# Designing a minibinder against Treponema pectinovorum NrdI

The starting design is a helical minibinder of 93 residues that rests two of its helices on NrdI, the class Ib ribonucleoside-diphosphate reductase assembly flavoprotein of Treponema pectinovorum. All structures and binding outcomes described here come from computer prediction, not experiment.

Target sequence: MKIIYATAHGSTRKFLDKLAVTDALELKDGSEKVSEDFILFTPTTGNGLVPENVKTFLKDNHLHLKAVVGNCSSARHAKTFGFAADSISQEYKVPVLFKYEGEGSQSDVTIMKNLIAAW

Starting binder sequence: MSKLEEIFEFFRRPDSPENRPHQKFLAKVFGENGETFEEFGRNADEEELAEYFRRFSRDSVETLYRFFRFAERNYGREVDFSRVVRVLERVLQ

Predicted starting complex, target first:
Amino acid sequence: MKIIYATAHGSTRKFLDKLAVTDALELKDGSEKVSEDFILFTPTTGNGLVPENVKTFLKDNHLHLKAVVGNCSSARHAKTFGFAADSISQEYKVPVLFKYEGEGSQSDVTIMKNLIAAW
Amino acid sequence: MSKLEEIFEFFRRPDSPENRPHQKFLAKVFGENGETFEEFGRNADEEELAEYFRRFSRDSVETLYRFFRFAERNYGREVDFSRVVRVLERVLQ
């Protein structure tokens, strides 16, 4: 399963490094095109919004989107926890596979490795 | 039905026809501890569930706790996960 990600502060890249994912595609401006099914990793912006590069990318590529993984700041009680993933899930009718905070705990790594392998 | 049966049935729902990775993940973690996720759904009360999870490795209990916390946040409007989360917290103490 292809992994495509956006990151704001490098937290997603650090988490993917812990997962030993070496071939993930980082979104730049969102003009990228894909021809294979993928799981998307995305942060939530400060107001709970989907990042602009992610919105742009999904307009053209959502037919290949299978699931979304949400990354959130360390503020676990924030009302906007993982809202970008929720918005994408609702708009494109795909599951939220998981949500993790910061750079991910060892338990988060274990969960995510198993969920990706089970896809 | 009990709240645990609701959790079990939620992850078995046919509207996840690709064997939703959550269902497969749960089956794998339970199986690594010598149990089945189906048997989880049959536990009746919190004390029975706590004794059940005390048979699991600590790493598995921590992993299930993180997963059910995620599930509670994302699916808590459909199914009540507070009971299983509370029990896992107790076992981890």

From binder helix 2, P21, H22, K24, F25 and K28 cover target L97 and the target's C-terminal stretch from I111 to W119. Binder H22 and K24 form hydrogen bonds with the backbone of target L97 and A118, respectively.

From binder helix 5, T63 and F67 meet target I111, while R66 lies against target S107 and forms a salt bridge with D108. Farther along, binder F70 covers target L97, F98 and K99, R73 rests on target F81, and N74 touches target K99.

Each mutant is built on the running best, initially this design, and compared with it. Mutations always refer to binder residues.

## E18M, H22V, K28L and R66N

This mutant is predicted to weaken binding greatly, and it has no reliable pose. Binder E18 has no lasting contact to lose, but valine cannot reproduce the hydrogen bond from H22 to target L97. Leucine removes the charged tip of K28 beside target N114, and asparagine cannot replace the salt bridge from R66 to target D108. These losses may add up, though their separate costs are unknown. The starting design remains the running best.

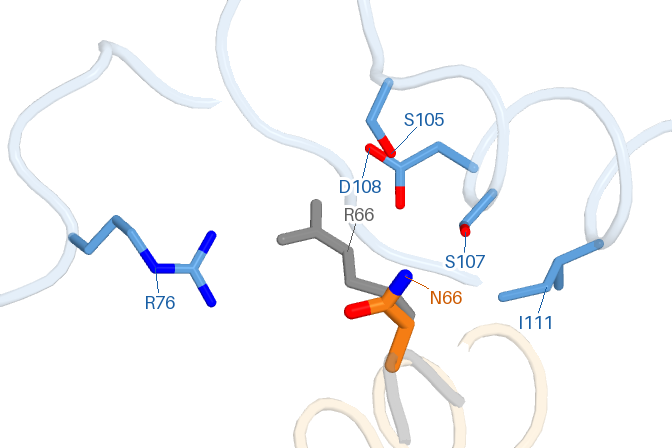
R66N is overlaid on the earlier pose near target S107, D108 and I111, with the old side chain gray, the new one orange and target residues blue. Each close-up shows one of several predicted models, with close polar atoms joined by dashes; a bond that most other predictions lack is treated as absent in the text.

## E18H, P21V, K24R and E62K

Predicted binding again weakens sharply, and the mutant is set aside without a dependable pose. Valine replaces the ring of binder P21, which sits against target L97, L115 and W119, and arginine puts a broader head on K24 beside target A118. Binder E18 and E62, which make little or no contact, lose their negative charges. Altered packing or altered charge could be responsible.

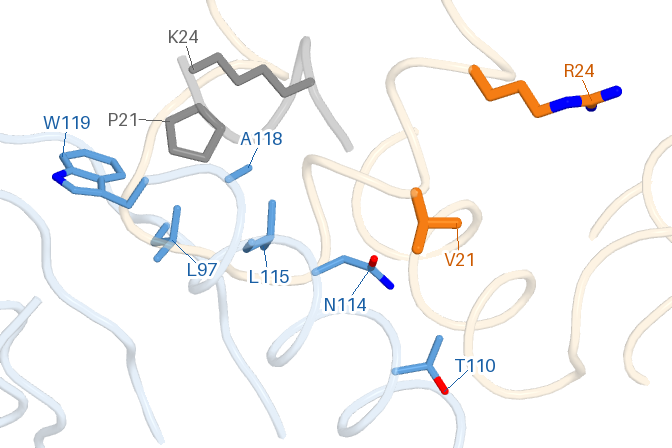
P21V and K24R are overlaid on the earlier pose near target L97, L115, A118 and W119.

## E35L and N74Q

Together these mutations are predicted to strengthen binding. Binder position 35 lies in a loop and stays clear of the target. At position 74, asparagine only leans on target K99, whereas glutamine forms hydrogen bonds with both D86 and K99 and touches V96. Its extra methylene probably brings the amide, both a donor and an acceptor, within reach of the two opposite charges.

Binder K28 also gains a hydrogen bond to target N114, and R66 reaches target F98 and the K99 backbone. N74Q is the likelier contributor, although it is not tested alone. Both mutations enter the running best.

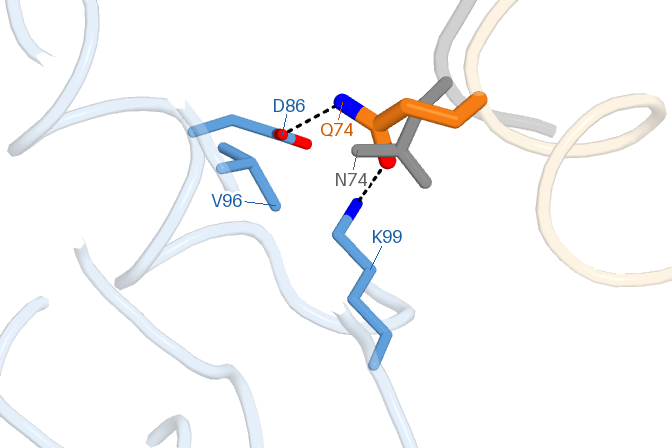
N74Q is shown with target D86, V96 and K99.

## P21A

This single mutation is predicted to strengthen binding further, and it is kept. In helix 2, proline lies against target L97 and W119, while alanine settles against A118. The gain comes even though binder K24 loses its hydrogen bond to target A118 and R66 gives up its contacts with target F98 and K99. Alanine suits a helix and may let this one seat more comfortably, but the contacts alone do not explain the gain.

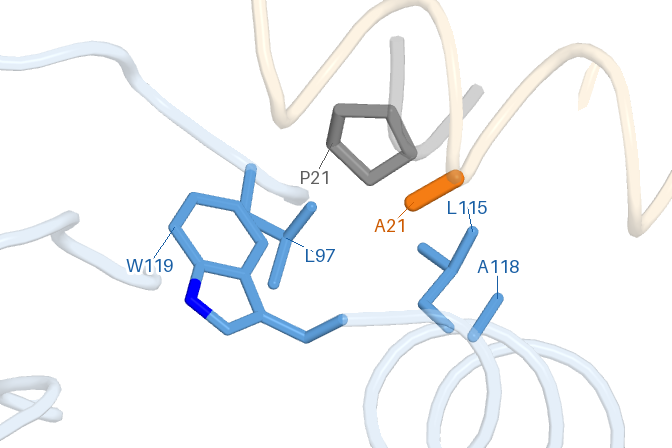
P21A is shown with target L97, L115, A118 and W119.

## F67Q

A large weakening of binding is predicted, with no trustworthy pose. Binder F67 joins F25 and T63 around target I111, a purely hydrocarbon side chain. Glutamine offers less nonpolar surface and brings an amide that isoleucine's side chain cannot satisfy. The mutation probably breaks up this hydrophobic cluster, and may unsettle the binder's own packing too. F67 stays.

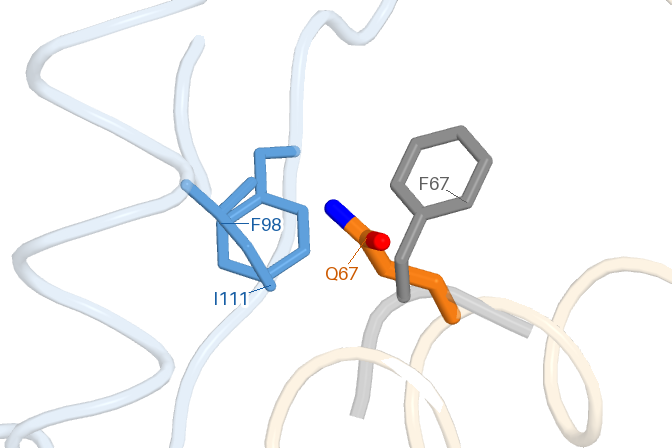
F67Q is overlaid on the earlier pose beside target F98 and I111.

## A21P, G31V, T63V and E72D

The combination is predicted to weaken binding and is not kept. Binder P21 returns to target L97 and W119, and K24 recovers its hydrogen bond to the target A118 backbone. V63 extends threonine's contact with target I111 to S107 and T110, while binder positions 31 and 72 remain off the interface. Added contacts thus do not guarantee a better prediction. Undoing P21A is a plausible cause, though the other mutations may contribute.

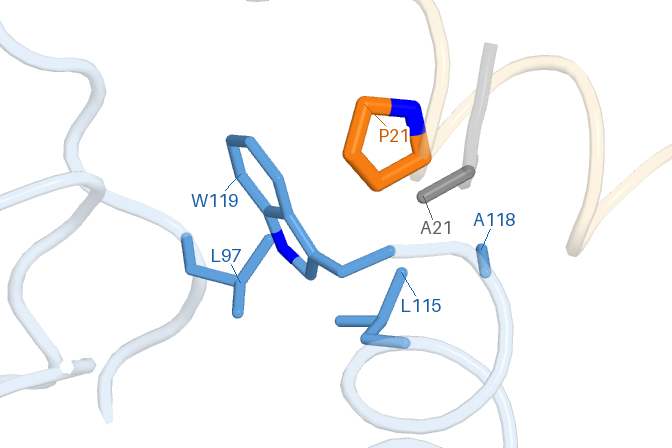
A21P is shown with target L97, L115, A118 and W119.

## E18Y and A21F

This pair is predicted to weaken binding severely. Binder E18 now touches target P95 in the running best, and tyrosine keeps that contact. F21 trades target A118 for L97 and W119, much as proline does. Binder R66 gains contacts with target K99 and I111, and Y75 bonds to the target V96 backbone. Two large rings may crowd this end of helix 2, but the contacts give no clear cause. Neither mutation is retained.

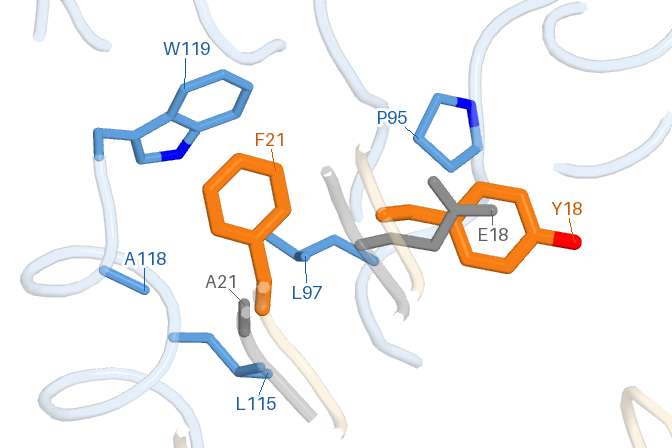
A21F and E18Y are shown with target P95, L97, A118 and W119.

## H22R and Q74R

The two arginines are predicted to weaken binding greatly, and the pose becomes uncertain. One replaces binder H22, which bonds to the target L97 backbone, with a long charged side chain beside nonpolar L115. The other replaces Q74, the bridge between target D86 and K99. Arginine can pair with an aspartate but cannot accept a hydrogen bond from lysine, and may repel it. The running best is unchanged.

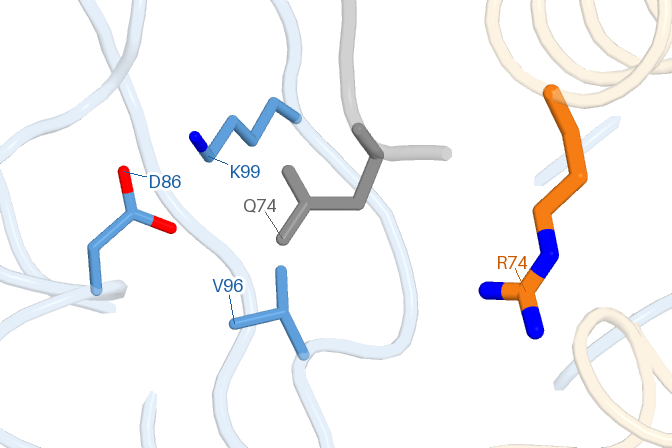
Q74R is overlaid on the earlier pose with target D86, V96 and K99.

## P17G, E18P, F70L and R73D

Here too, binding is predicted to weaken markedly, and no convincing pose emerges. Binder P17 and E18 normally touch target W119 and P95, and their replacements change the flexibility of the backbone leading into helix 2. On helix 5, leucine removes the ring of F70 from target F98 and K99, and aspartate removes the long arm of R73 from target F81. With both ends of the interface disturbed, no single mutation can be blamed, and all are dropped.

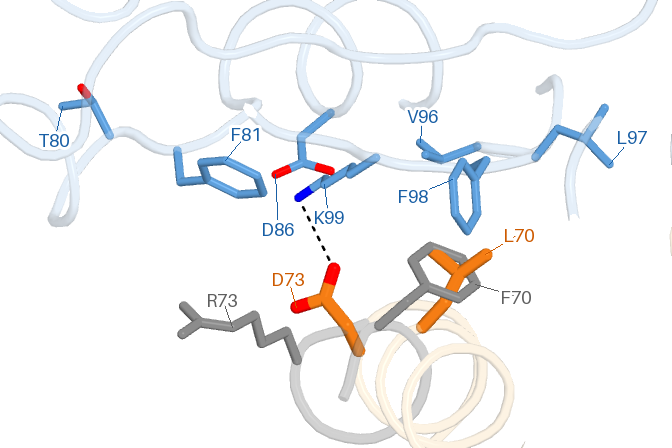
F70L and R73D are shown with target F81, D86, F98 and K99.

## E51A

Predicted binding is essentially unchanged. Binder position 51 lies in helix 4 and has no lasting target contact as either glutamate or alanine, which fits the neutral result. The running best keeps E51.

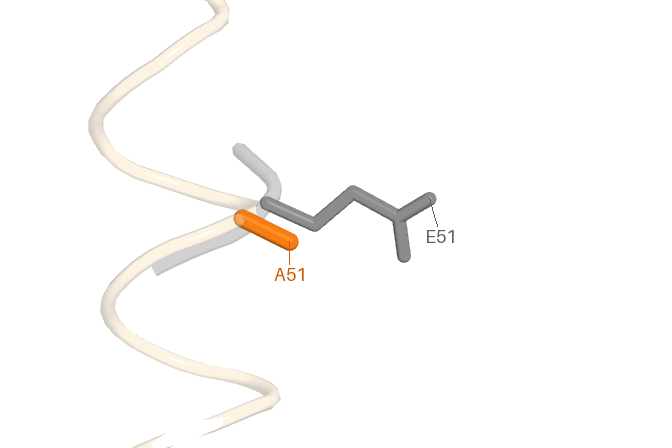
E51A is shown with no target residue close enough to be drawn.

## E18L and Q74R

This mutant is predicted to weaken binding substantially and is discarded. Binder L18 adds target L97 to the contact with P95, and R66 lies closer against target D108 and I111. R74 forms a salt bridge with target D86 and still touches V96, but the hydrogen bond to K99 is gone. Both mutants containing R74 fare poorly, which suggests that a neutral amide fits this mixed-charge site better, although each carries a second mutation.

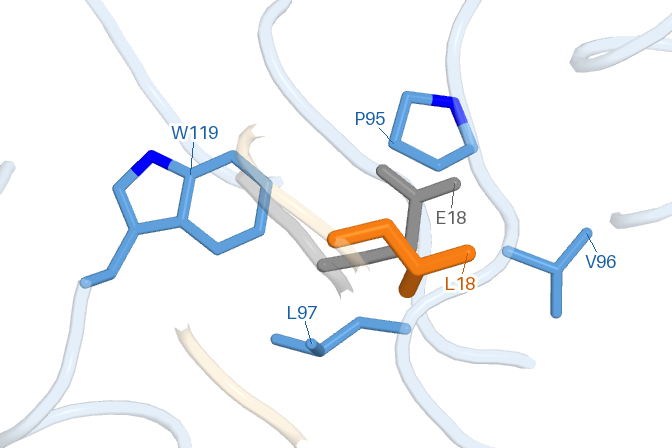
E18L is shown with target P95, V96, L97 and W119.

## E62N and F70H

A steep loss of binding strength is predicted for this pair. Binder N62 makes a hydrogen bond to target S107, which glutamate only grazes. H70 keeps contact with target F98, loses K99 and bonds to the L97 backbone, while binder H22 loses its own bond to L97 and its contact with L115. The new hydrogen bonds probably fail to repay the loss of a larger, nonpolar ring. E62 and F70 remain.

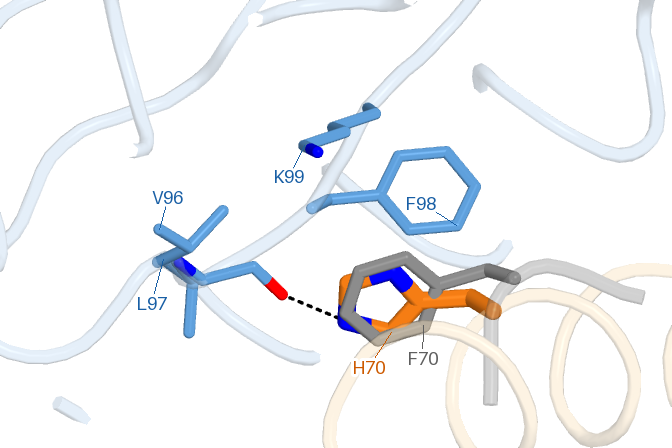
F70H is shown with target V96, L97, F98 and K99.

## P17D and F70I

These mutations are predicted to weaken binding heavily, leaving no reliable pose, and neither is kept. Aspartate puts a charge where binder P17 meets target W119. Isoleucine is hydrophobic, but its branched shape may not cover target F98 and K99 as the flat ring of F70 does. Leucine, histidine and isoleucine at position 70 all accompany large predicted losses, pointing to phenylalanine's size and shape without isolating the effect.

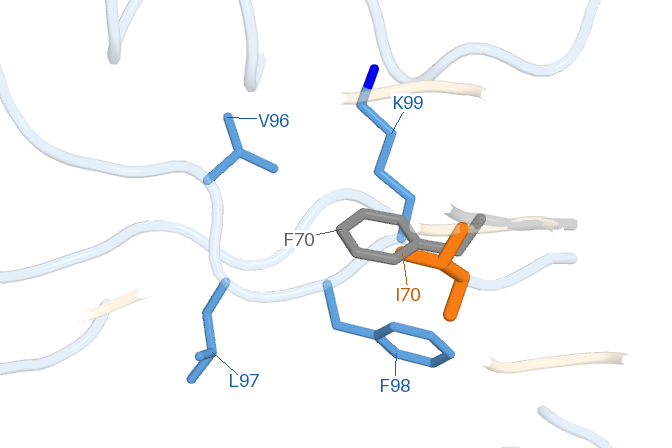
F70I is overlaid on the earlier pose with target V96, L97, F98 and K99.

## E18K, A21L, H22A and R69M

This set is predicted to leave binding about the same, so the running best stands. Binder K18 still touches target P95, L21 keeps target A118 and adds W119, and position 69 makes no lasting contact. A22 loses the hydrogen bond to target L97 and only brushes L115. Meanwhile binder F70 spreads onto target L97, and Y75 bonds to the target V96 backbone. In this setting, the H22 hydrogen bond appears dispensable and position 21 can hold more than a methyl group.

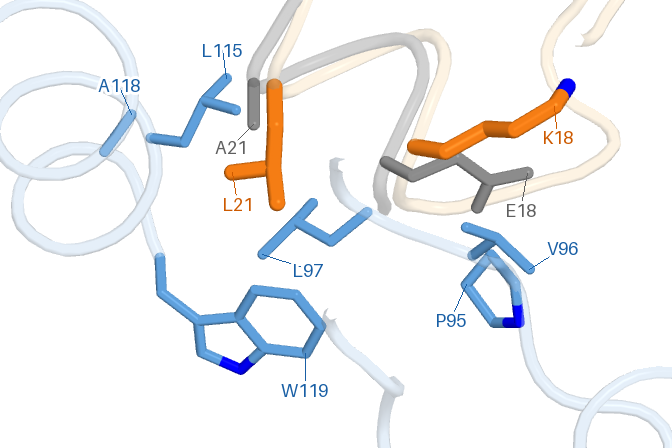
A21L and E18K are shown with target P95, L97, A118 and W119.

## S16R, R20D, H22M and V91L

The mutant is predicted to strengthen binding and becomes the running best. Binder positions 16, in a loop, and 91, in helix 6, stay off the target, while D20 just grazes target A118. M22 exchanges histidine's hydrogen bond for light contact with target V96, L97 and L115.

Binder P17 also gains target P95, E18 gains W119, and F70 gains V96. Flexible, nonpolar methionine may let its neighbors settle onto this hydrophobic surface, but the credit belongs to the four mutations as a group.

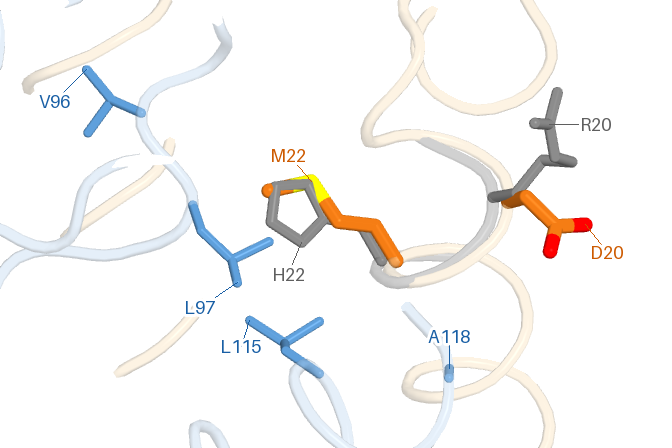
H22M and R20D are shown with target V96, L97, L115 and A118.

## Y75V

On its own, this mutation is predicted to weaken binding drastically, and no pose is well supported. Binder Y75 makes only glancing contact with target V96, so its contacts do not explain the size of the effect. Its ring may brace the end of helix 5, where valine is both smaller and less suited to a helix. Y75 is retained.

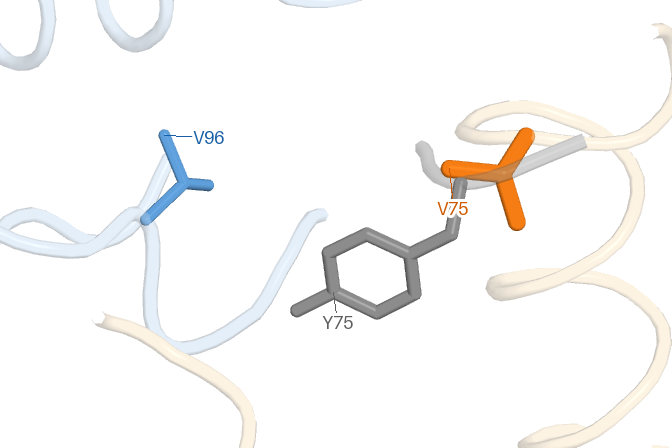
Y75V is shown beside target V96.

## A21P and F25L

Binding is predicted to weaken greatly, again without a dependable pose. Proline displaces binder A21 from target A118 and W119, reversing an earlier gain. Leucine removes the ring with which binder F25 spans target I111, N114 and L115, and may leave a gap. Either mutation could contribute, and both are dropped.

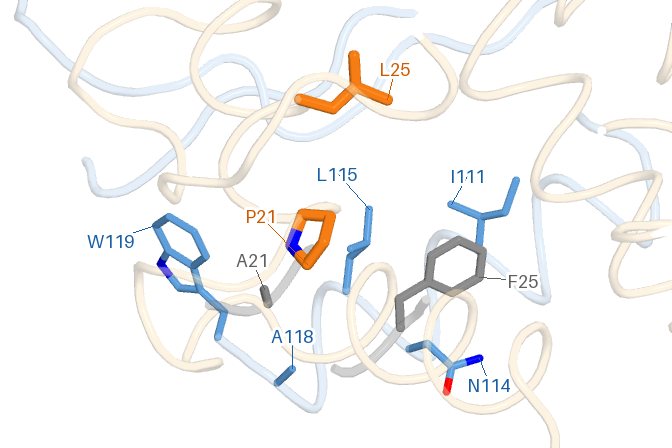
A21P and F25L are overlaid on the earlier pose with target I111, N114, L115, A118 and W119.

## The resulting design

The overall best carries S16R, R20D, P21A, H22M, E35L, N74Q and V91L. It is predicted to bind far more strongly than the starting design, and its interface is modelled with confidence.

Final binder sequence: MSKLEEIFEFFRRPDRPENDAMQKFLAKVFGENGLTFEEFGRNADEEELAEYFRRFSRDSVETLYRFFRFAERQYGREVDFSRVVRVLERLLQ

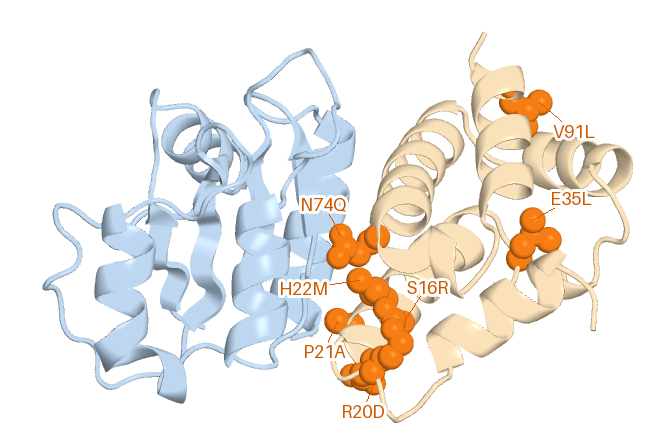
The final complex shows the target in pale blue, the binder in pale orange and the side chains that differ from the start as orange spheres.

## What this target wants from a binder

The predictions favor an aromatic center: binder F25 across target I111, N114 and L115, F67 against target I111 alongside T63, and F70 over target V96 through K99. The evidence is most direct for F67, and binder Y75 also matters despite its faint contact. Near target A118 and W119, alanine is preferred to proline at binder position 21, with P17 and E18 covering target P95. Binder position 22 accepts methionine and does not seem to need a hydrogen bond.

Around that center, the favored design places long polar side chains. Binder Q74 bridges target D86 and K99, R66 pairs with target D108, and K28 bonds to target N114, while K24 and R73 rest on target A118 and F81.

The predictions argue against smaller or more polar replacements for the aromatic residues, against proline at position 21 and, less certainly, against phenylalanine there or arginine at position 74. They favor preserving the hydrophobic fit over adding hydrogen bonds at its expense.